The target is a biotin-requiring enzyme from Zunongwangia, or possibly one domain of it.

Target sequence: MLKFLAKLFQLSEKRNNTNAHLENLTPTGEKALITAPEIKGESEFKVSEILIENEGKAAKGQVICSLESKSLSFELESFENAILRWKCKKGDIVKTDDEIVEIELIK

Starting antibody Fv, with heavy (HC) and light (LC) chains each numbered sequentially: VH: EVQLVESGGGLVRPGRSLRLSCTVSGFSLKTLSISWVRQAPGKGLEWISFILREGFGGTKEYAASVKGRFTISRDDSKNIAYLQMNSLKTEDTAVYYCTRARFFKFLDQIFLTFVVWGQGTTVTVSS VL: DIQMTQSPSSLSASVGDRVTITCRTSQDIFELLAWYQQKPGKAPKLLIFDADSLETGVPSRFSGSGSGTVFTLTISSLQPEDFAAYYCQQSFGSPVTFGQGTRLEIK

Modelled complex:
């Protein structure tokens, strides 16, 4: 169960991560889909928070939402500087591989 | 990438107070959980306190060595976290690090890993 | 409190050596162990989390293993920049505790 959480924090490909402010970064067209993770012993999660508005920008490593079950609560991070296009909302129940958010990388 | 910069350290006499600040940039502080870790001269690392973000109730915890004397807080609108240190003792002499804590919660227990560290601010408590 | 005991307390090794540092815990912490590197005069840096998961940007010569009460950090081919103190850390039980540290010296 707990080993799975390590994969959440190792998803991102290395990028040139500068001190540039997010507001100055522009879309690259490259997209990725973040889906609900597989966790042994857990079948469903509630989306307990969404921290970045739809079409909002997130920095690499920034917490973007949280998921919870009866026994587990954890955070999802953006693995790149990106614009977020949500596929779910606060309060939704998601199962493994359900779509959470599409990200479009910004540079 | 988040950056953390500590400030407010200095030389103080025992019994006095200091407030340390941790200024956060790169991310909004409201999306972060913060911990303080200290290191006495020539010694190892000692966890001091954490404060979770509001979405996790803003929960605070303290090491026994500082409980009742130190208070952790945050001002998300200013992107600053604080450590108020009262009744300082000579054994509080250390470099104080602000850290971004990555965490999860399982069966009411909180698990922390300190993923980003500031450069530290030095507190010296001496007569 | 969960006691964390590292061995050895210090060691010297040559560039290219394989080194191993051990962390023993006073109770079962499953895989909830992290390793940090601290170079002289610098802040600690996360190397390994969840016993064996490499943090982004950490060289692949670093690896971790173990579960339960015995954990190891291995550097497969020591480099001059690996001169540092190394700390293990658990957060399974309150309070969060660190090992006493291992000083690695490279001639």
């Amino acid at each position: 169960m707990l080993k799975f959480l390590a994969k959440l924090f190792q998803l991102s490909e290395k990028r040139n991560n500068t001190n540039a402010h997010l507001e100055n970064l522009t879309p690259t067209g490259e997209k990725a889909l973040i889906t609900a993770p597989e966790i042994k012993g857990e079948s469903e999660f509630k989306v307990s928070e969404i921290l970045i508005e739809n079409e909002g920008k997130a920095a690499k490593g920034q917490v973007i939402c949280s998921l919870e079950s009866k026994s587990l609560s954890f955070e999802l991070e953006s693995f790149e500087n990106a614009i977020l296009r949500w596929k779910c909302k606060k309060g939704d129940i998601v199962k493994t591989d359900d779509e959470i958010v599409e990200i479009e990388l910004i540079k | 990438e988040v950056q953390l910069v500590e400030s407010g350290g200095g030389l103080v006499r025992p019994g006095r107070s200091l407030r340390l600040s941790c200024t956060v940039s790169g991310f909004s502080l409201k999306t972060l959980s913060i911990s303080w870790v200290r290191q006495a001269p020539g010694k190892g690392l000692e966890w001091i306190s954490f404060i979770l973000r509001e979405g996790f109730g803003g929960t605070k915890e303290y090491a026994a060595s500082v409980k009742g004397r130190f208070t952790i807080s945050r001002d998300d609108s200013k992107n600053i976290a604080y450590l108020q240190m009262n009744s300082l003792k000579t054994e509080d002499t250390a470099v104080y690090y602000c850290t971004r804590a990555r965490f999860f919660k399982f069966l009411d227990q909180i698990f922390l890993t300190f993923v980003v560290w500031g450069q530290g601010t030095t507190v010296t408590v001496s007569s | 409190d969960i006691q964390m005991t590292q061995s050895p307390s210090s060691l010297s090794a040559s560039v290219g050596d394989r080194v191993t540092i051990t962390c023993r815990t006073s109770q079962d912490i499953f895989e909830l162990l992290a390793w940090y590197q601290q170079k002289p005069g610098k802040a600690p840096k996360l190397l390994i989390f969840d016993a064996d998961s490499l943090e982004t940007g950490v060289p692949s010569r670093f690896s971790g293993s173990g579960s339960g009460t015995v954990f190891t950090l291995t550097i497969s081919s020591l480099q001059p920049e690996d001169f540092a103190a190394y700390y293990c850390q658990q957060s399974f039980g309150s309070p969060v505790t660190f090992g006493q540290g291992t000083r690695l010296e490279i001639k």

All structures and binding changes here are computed predictions for each variant, not measurements.

## Round 1

The edits are HC phenylalanine 106 to threonine and LC aspartate 50 to lysine. HC Phe106, in CDR-H3, rests against target Met1, Ser71 and Leu72, and LC Asp50, in CDR-L2, against target Ala6. The pair is predicted to diminish binding sharply and is discarded. No reliable pose emerges. Losing the ring could be responsible, as could placing a positive charge near target Lys3.

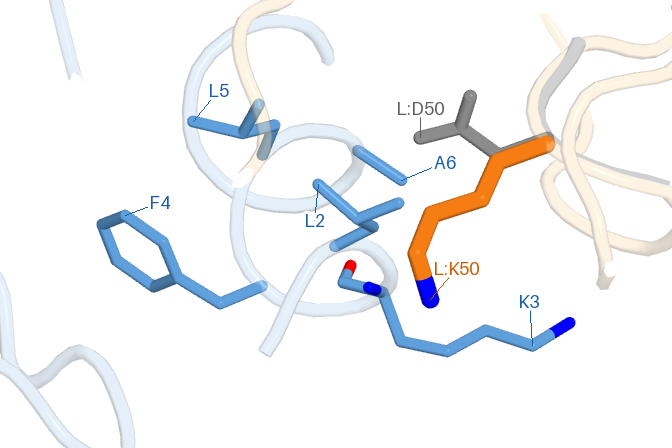
LC aspartate 50 to lysine, overlaid on the earlier pose near target Lys3 and Ala6, with the old side chain gray, the new one orange and target residues blue. Throughout, dashed lines are the polar contacts of just the one model drawn; only those that persist from model to model count as bonds in the text.

## Round 2

This round changes HC threonine 31 to valine and HC phenylalanine 56 to tyrosine. Thr31 (CDR-H1) touches target Leu51, while Phe56 (CDR-H2) covers target Ser66, Ser73 and Glu75. Predicted binding falls steeply, and the working design stands. The complex is too uncertain to show whether the removed or the added hydroxyl matters.

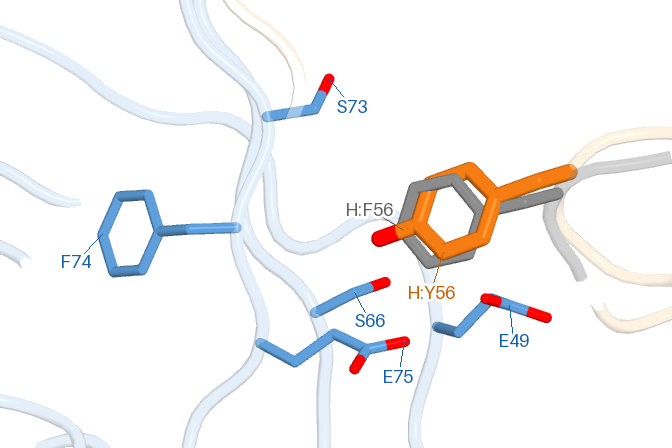
HC phenylalanine 56 to tyrosine, with target Ser66, Ser73 and Glu75.

## Round 3

The edit is HC arginine 53 to tyrosine. This CDR-H2 arginine forms salt bridges with target Glu49 and Glu75 and touches Leu51. The edit is predicted to diminish binding greatly and is dropped. The model cannot place the variant reliably, probably because a neutral ring cannot replace a positive charge between acidic side chains.

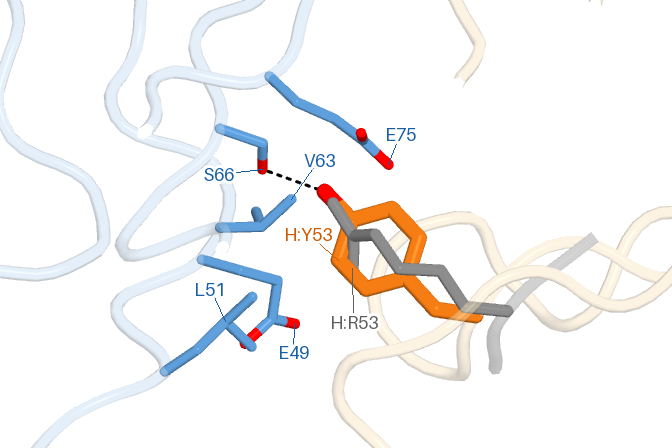
HC arginine 53 to tyrosine, with target Glu49, Leu51 and Glu75.

## Round 4

HC phenylalanine 106 to glycine is paired with LC glutamate 31 to arginine. HC Phe106 contacts target Met1, Ser71 and Leu72, and LC Glu31 (CDR-L1) lies against target Lys3. Together they are predicted to diminish binding, so neither is kept. The pose is unresolved. As in round 1, ring removal coincides with a new positive charge near target Lys3, leaving their effects inseparable.

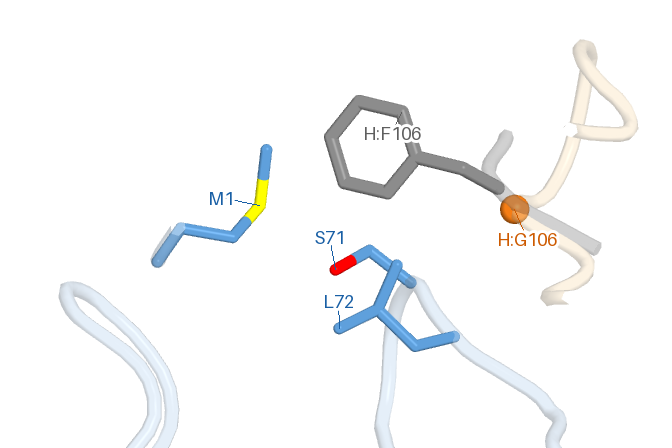
HC phenylalanine 106 to glycine, with target Met1, Ser71 and Leu72.

## Round 5

The edits are HC phenylalanine 104 to methionine and LC glutamate 55 to leucine. HC Phe104 (CDR-H3) nestles among target Leu2, Leu5 and Phe74, whereas LC Glu55 (CDR-L2) has no lasting target contact. A large predicted loss of binding rules the pair out. No dependable pose results. Flexible methionine may fill this hydrophobic patch less well than a ring, though the LC edit could also contribute.

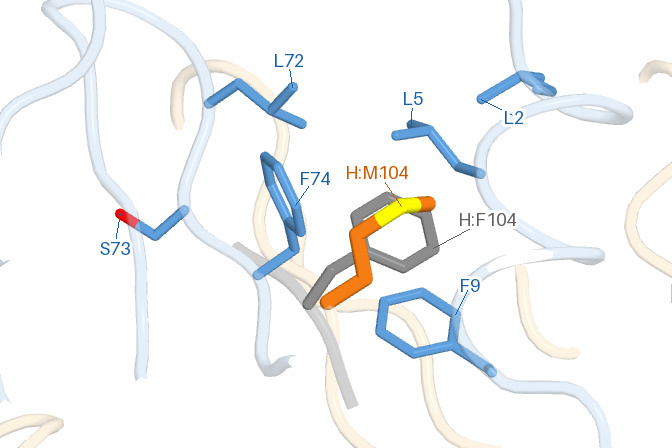
HC phenylalanine 104 to methionine, with target Leu2, Leu5 and Phe74.

## Round 6

The edit is LC leucine 54 to methionine, in CDR-L2, where the leucine's backbone hydrogen-bonds to target Gln10. It is predicted to boost binding and enters the working design. LC Met54 makes no persistent target contact, and HC Arg102 loses its contact with target Phe9. The contacts do not explain the gain.

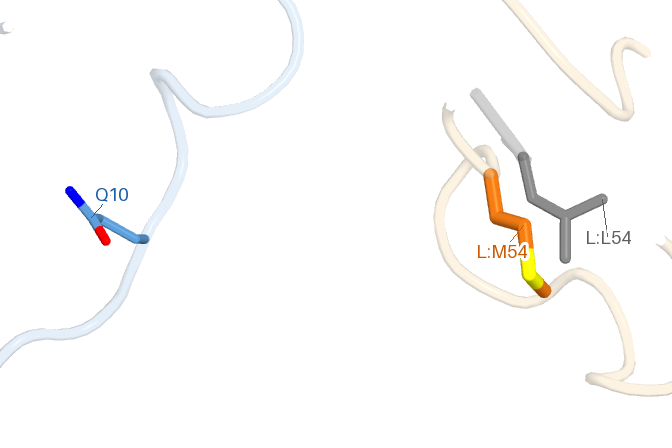
LC leucine 54 to methionine, with target Gln10.

## Round 7

Both edits lie in CDR-H1: HC glycine 26 to serine and HC threonine 31 to serine. Gly26 has no regular target contact, and Thr31 now only grazes target Gln62 and Val63. The combination is predicted to diminish binding and is set aside. HC Ser26 remains unengaged, and HC Ser31 brushes target Leu51, Gln62 and Val63. These small differences offer no clear cause.

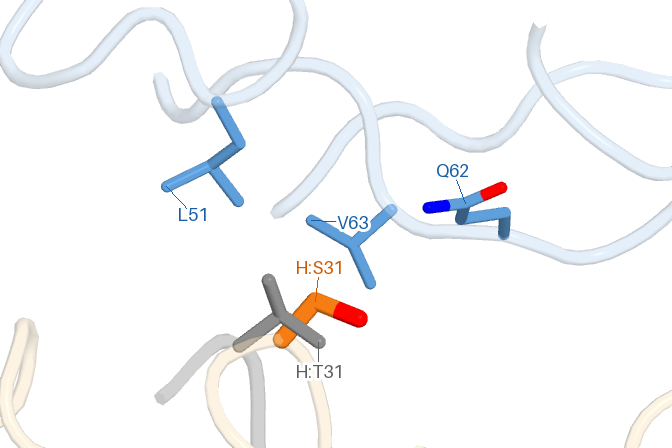
HC threonine 31 to serine, with target Leu51, Gln62 and Val63.

## Round 8

This round changes HC glycine 55 to threonine, at a CDR-H2 position that skims target Glu49. The model predicts diminished binding, so glycine stays. HC Thr55 touches and hydrogen-bonds to Glu49, but the pose shifts: LC Asp50 gains contact with target Ala6, while HC Phe104 loses target Phe74. Accommodating a branched side chain may cost more than the new bond returns.

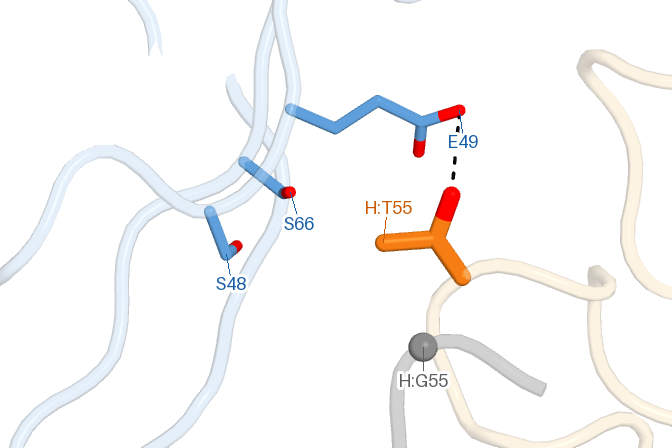
HC glycine 55 to threonine, with target Ser48, Glu49 and Ser66.

## Round 9

HC lysine 30 to arginine accompanies HC phenylalanine 106 to tyrosine. Lys30 (CDR-H1) makes no sustained target contact, and Phe106 now lies against target Ser71 and Leu72. The pair is predicted to boost binding, and both edits join the working design. HC Arg30 is likewise unengaged, and HC Tyr106 keeps the same partners. The site evidently tolerates a hydroxyl on the ring, but neither edit can be credited alone.

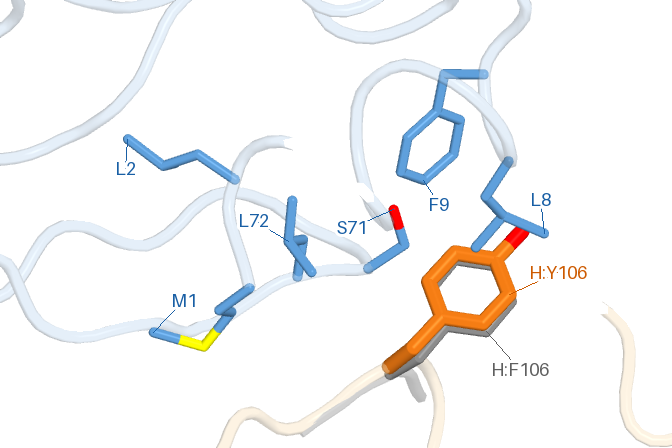
HC phenylalanine 106 to tyrosine, with target Ser71 and Leu72.

## Round 10

The edits are HC phenylalanine 56 to tyrosine and HC leucine 107 to aspartate. Phe56 covers target Ser66, Ser73 and Glu75. Leu107 (CDR-H3) rests on target Ser71, and their backbones share a hydrogen bond. Predicted binding diminishes, and the working design is unchanged. HC Tyr56 retains only Glu75, and HC Asp107 only the backbone bond. The lost packing plausibly outweighs a new hydrogen bond from HC Arg30 to the target Leu51 backbone.

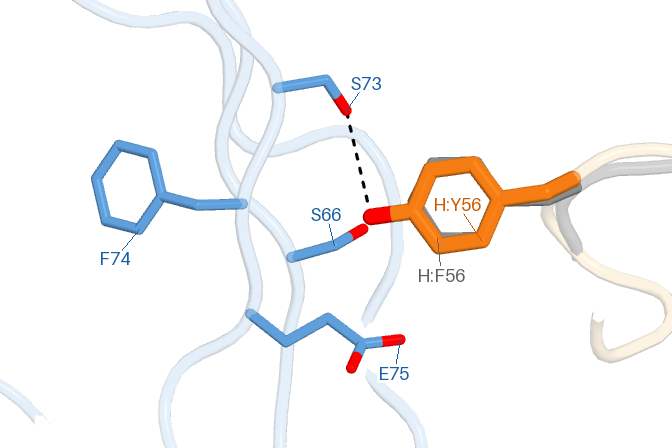
HC phenylalanine 56 to tyrosine, with the old binder overlaid on the new pose near target Ser66, Ser73 and Glu75.

## Round 11

This round combines HC arginine 53 to glutamine with HC tyrosine 106 to lysine. Arg53 pairs with target Glu49 and Glu75, and Tyr106 contacts target Ser71 and Leu72. The edits are predicted to diminish binding severely and are rejected. The variant has no trustworthy pose. Losing the salt bridges is a likely cause, consistent with round 3, although losing the ring may add to it.

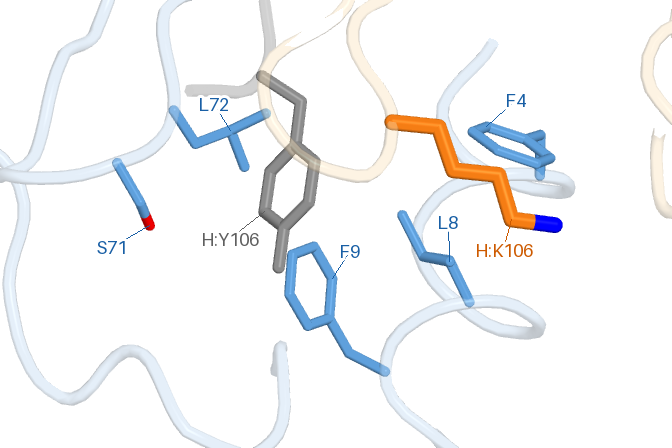
HC tyrosine 106 to lysine, overlaid on the earlier pose near target Ser71 and Leu72.

## Round 12

The edit is HC phenylalanine 27 to serine, in CDR-H1, where the ring spans target loop residues Ala59, Gly61 and Gln62. It is predicted to diminish binding and is not retained. HC Ser27 hydrogen-bonds to Gln62, and HC Thr31 gains contact with target Leu51. Neither apparently compensates for the ring's broad coverage.

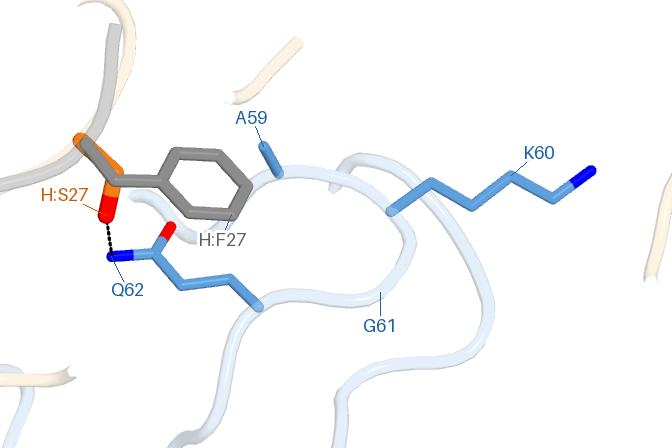
HC phenylalanine 27 to serine, with target Ala59, Gly61 and Gln62.

## Round 13

Both edits lie in CDR-H3: HC alanine 101 to isoleucine and HC leucine 107 to tyrosine. Ala101 has no stable target contact, while Leu107 packs against and backbone-bonds to target Ser71. Together they are predicted to boost binding and are carried forward. HC Ile101 remains unengaged, and HC Tyr107 preserves both interactions. Contact with target Leu72 passes from HC Tyr106 to HC Phe104. The bulkier residues may seat the loop better, though their contributions are not separated.

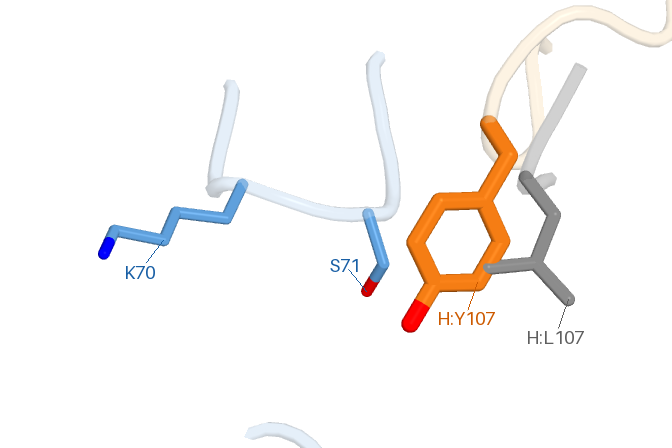
HC leucine 107 to tyrosine, with the old binder overlaid on the new pose near target Lys70 and Ser71.

## Round 14

HC phenylalanine 103 to leucine is paired with HC tyrosine 107 to lysine. Phe103 (CDR-H3) lies against target Glu75, and Tyr107 packs against and backbone-bonds to target Ser71. Binding is predicted to diminish sharply, so both rings stay. HC Leu103 merely brushes target Phe9 and Glu75, and HC Lys107 keeps only the backbone bond. Target Leu72 passes back from HC Phe104 to HC Tyr106, and HC Phe56 loses target Ser66. Looser packing probably contributes, perhaps alongside repulsion from target Lys70.

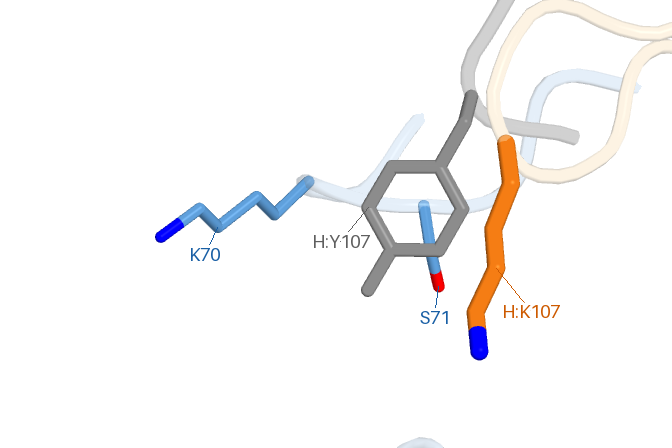
HC tyrosine 107 to lysine, with target Lys70 and Ser71.

## Round 15

The edits are HC phenylalanine 27 to alanine and HC arginine 100 to asparagine. Phe27 covers target Ala59, Gly61 and Gln62. Arg100 (CDR-H3) forms a salt bridge with target Glu77 and hydrogen-bonds to the Gly61 backbone. The pair is predicted to diminish binding and is left out. HC Ala27 reaches only Gln62, and HC Asn100 scarcely meets Gly61. The pose shifts, bringing HC Arg30 and Thr31 to target Leu51, while HC Arg102 loses target Phe9. Both replacements seem too short to preserve the original interactions.

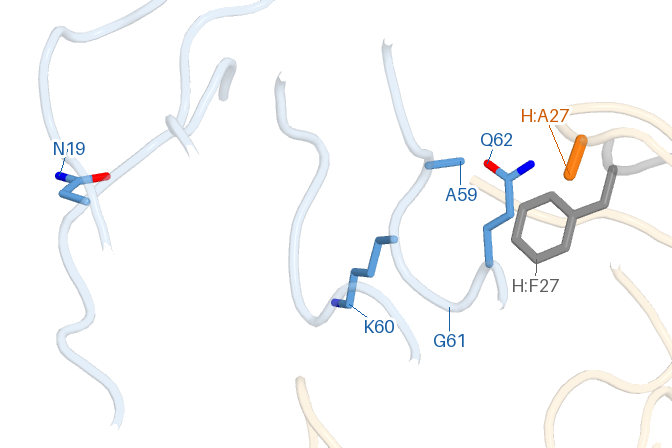
HC phenylalanine 27 to alanine, with target Ala59, Gly61 and Gln62.

## Final design and target preferences

The best design comes from round 13. It carries HC Arg30, Ile101, Tyr106 and Tyr107 with LC Met54, has a confidently modelled interface, and is predicted to bind far better than the start.

Final sequence: VH: EVQLVESGGGLVRPGRSLRLSCTVSGFSLRTLSISWVRQAPGKGLEWISFILREGFGGTKEYAASVKGRFTISRDDSKNIAYLQMNSLKTEDTAVYYCTRIRFFKYYDQIFLTFVVWGQGTTVTVSS VL: DIQMTQSPSSLSASVGDRVTITCRTSQDIFELLAWYQQKPGKAPKLLIFDADSMETGVPSRFSGSGSGTVFTLTISSLQPEDFAAYYCQQSFGSPVTFGQGTRLEIK

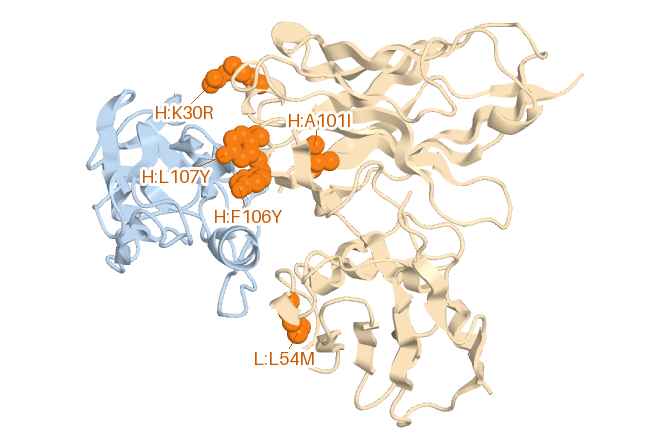
The final complex, with the target pale blue, the binder pale orange and side chains that differ from the start as orange spheres.

The predictions favor positive charge facing the target's acidic strands: HC Arg53 against Glu49 and Glu75, and HC Arg100 and Arg102 against Glu77. Near target Lys3 they favor acidic residues, with LC Asp50 in contact and LC Asp52 forming a salt bridge.

Aromatic rings supply much of the packing. HC Phe27 covers the target's Ala59 to Gln62 loop, HC Phe56 and Phe103 meet target Glu75, and HC Phe104 sits among target Leu2, Leu5 and Leu72. HC Tyr106 and Tyr107 rest on target Ser71, while the backbones of HC Lys105 and Tyr107 bond to those of target Ser73 and Ser71, respectively.

Single edits argue against neutralizing HC Arg53, shrinking HC Phe27 or enlarging HC Gly55, even when the last two gain a hydrogen bond. Paired edits suggest, less firmly, avoiding tyrosine at HC 56, charge at HC 107, positive charge near target Lys3, and loss of HC Arg100 or the rings at HC 103, 104 and 106. The predicted gains come from edits that preserve the charged and aromatic core, often at positions without lasting target contact.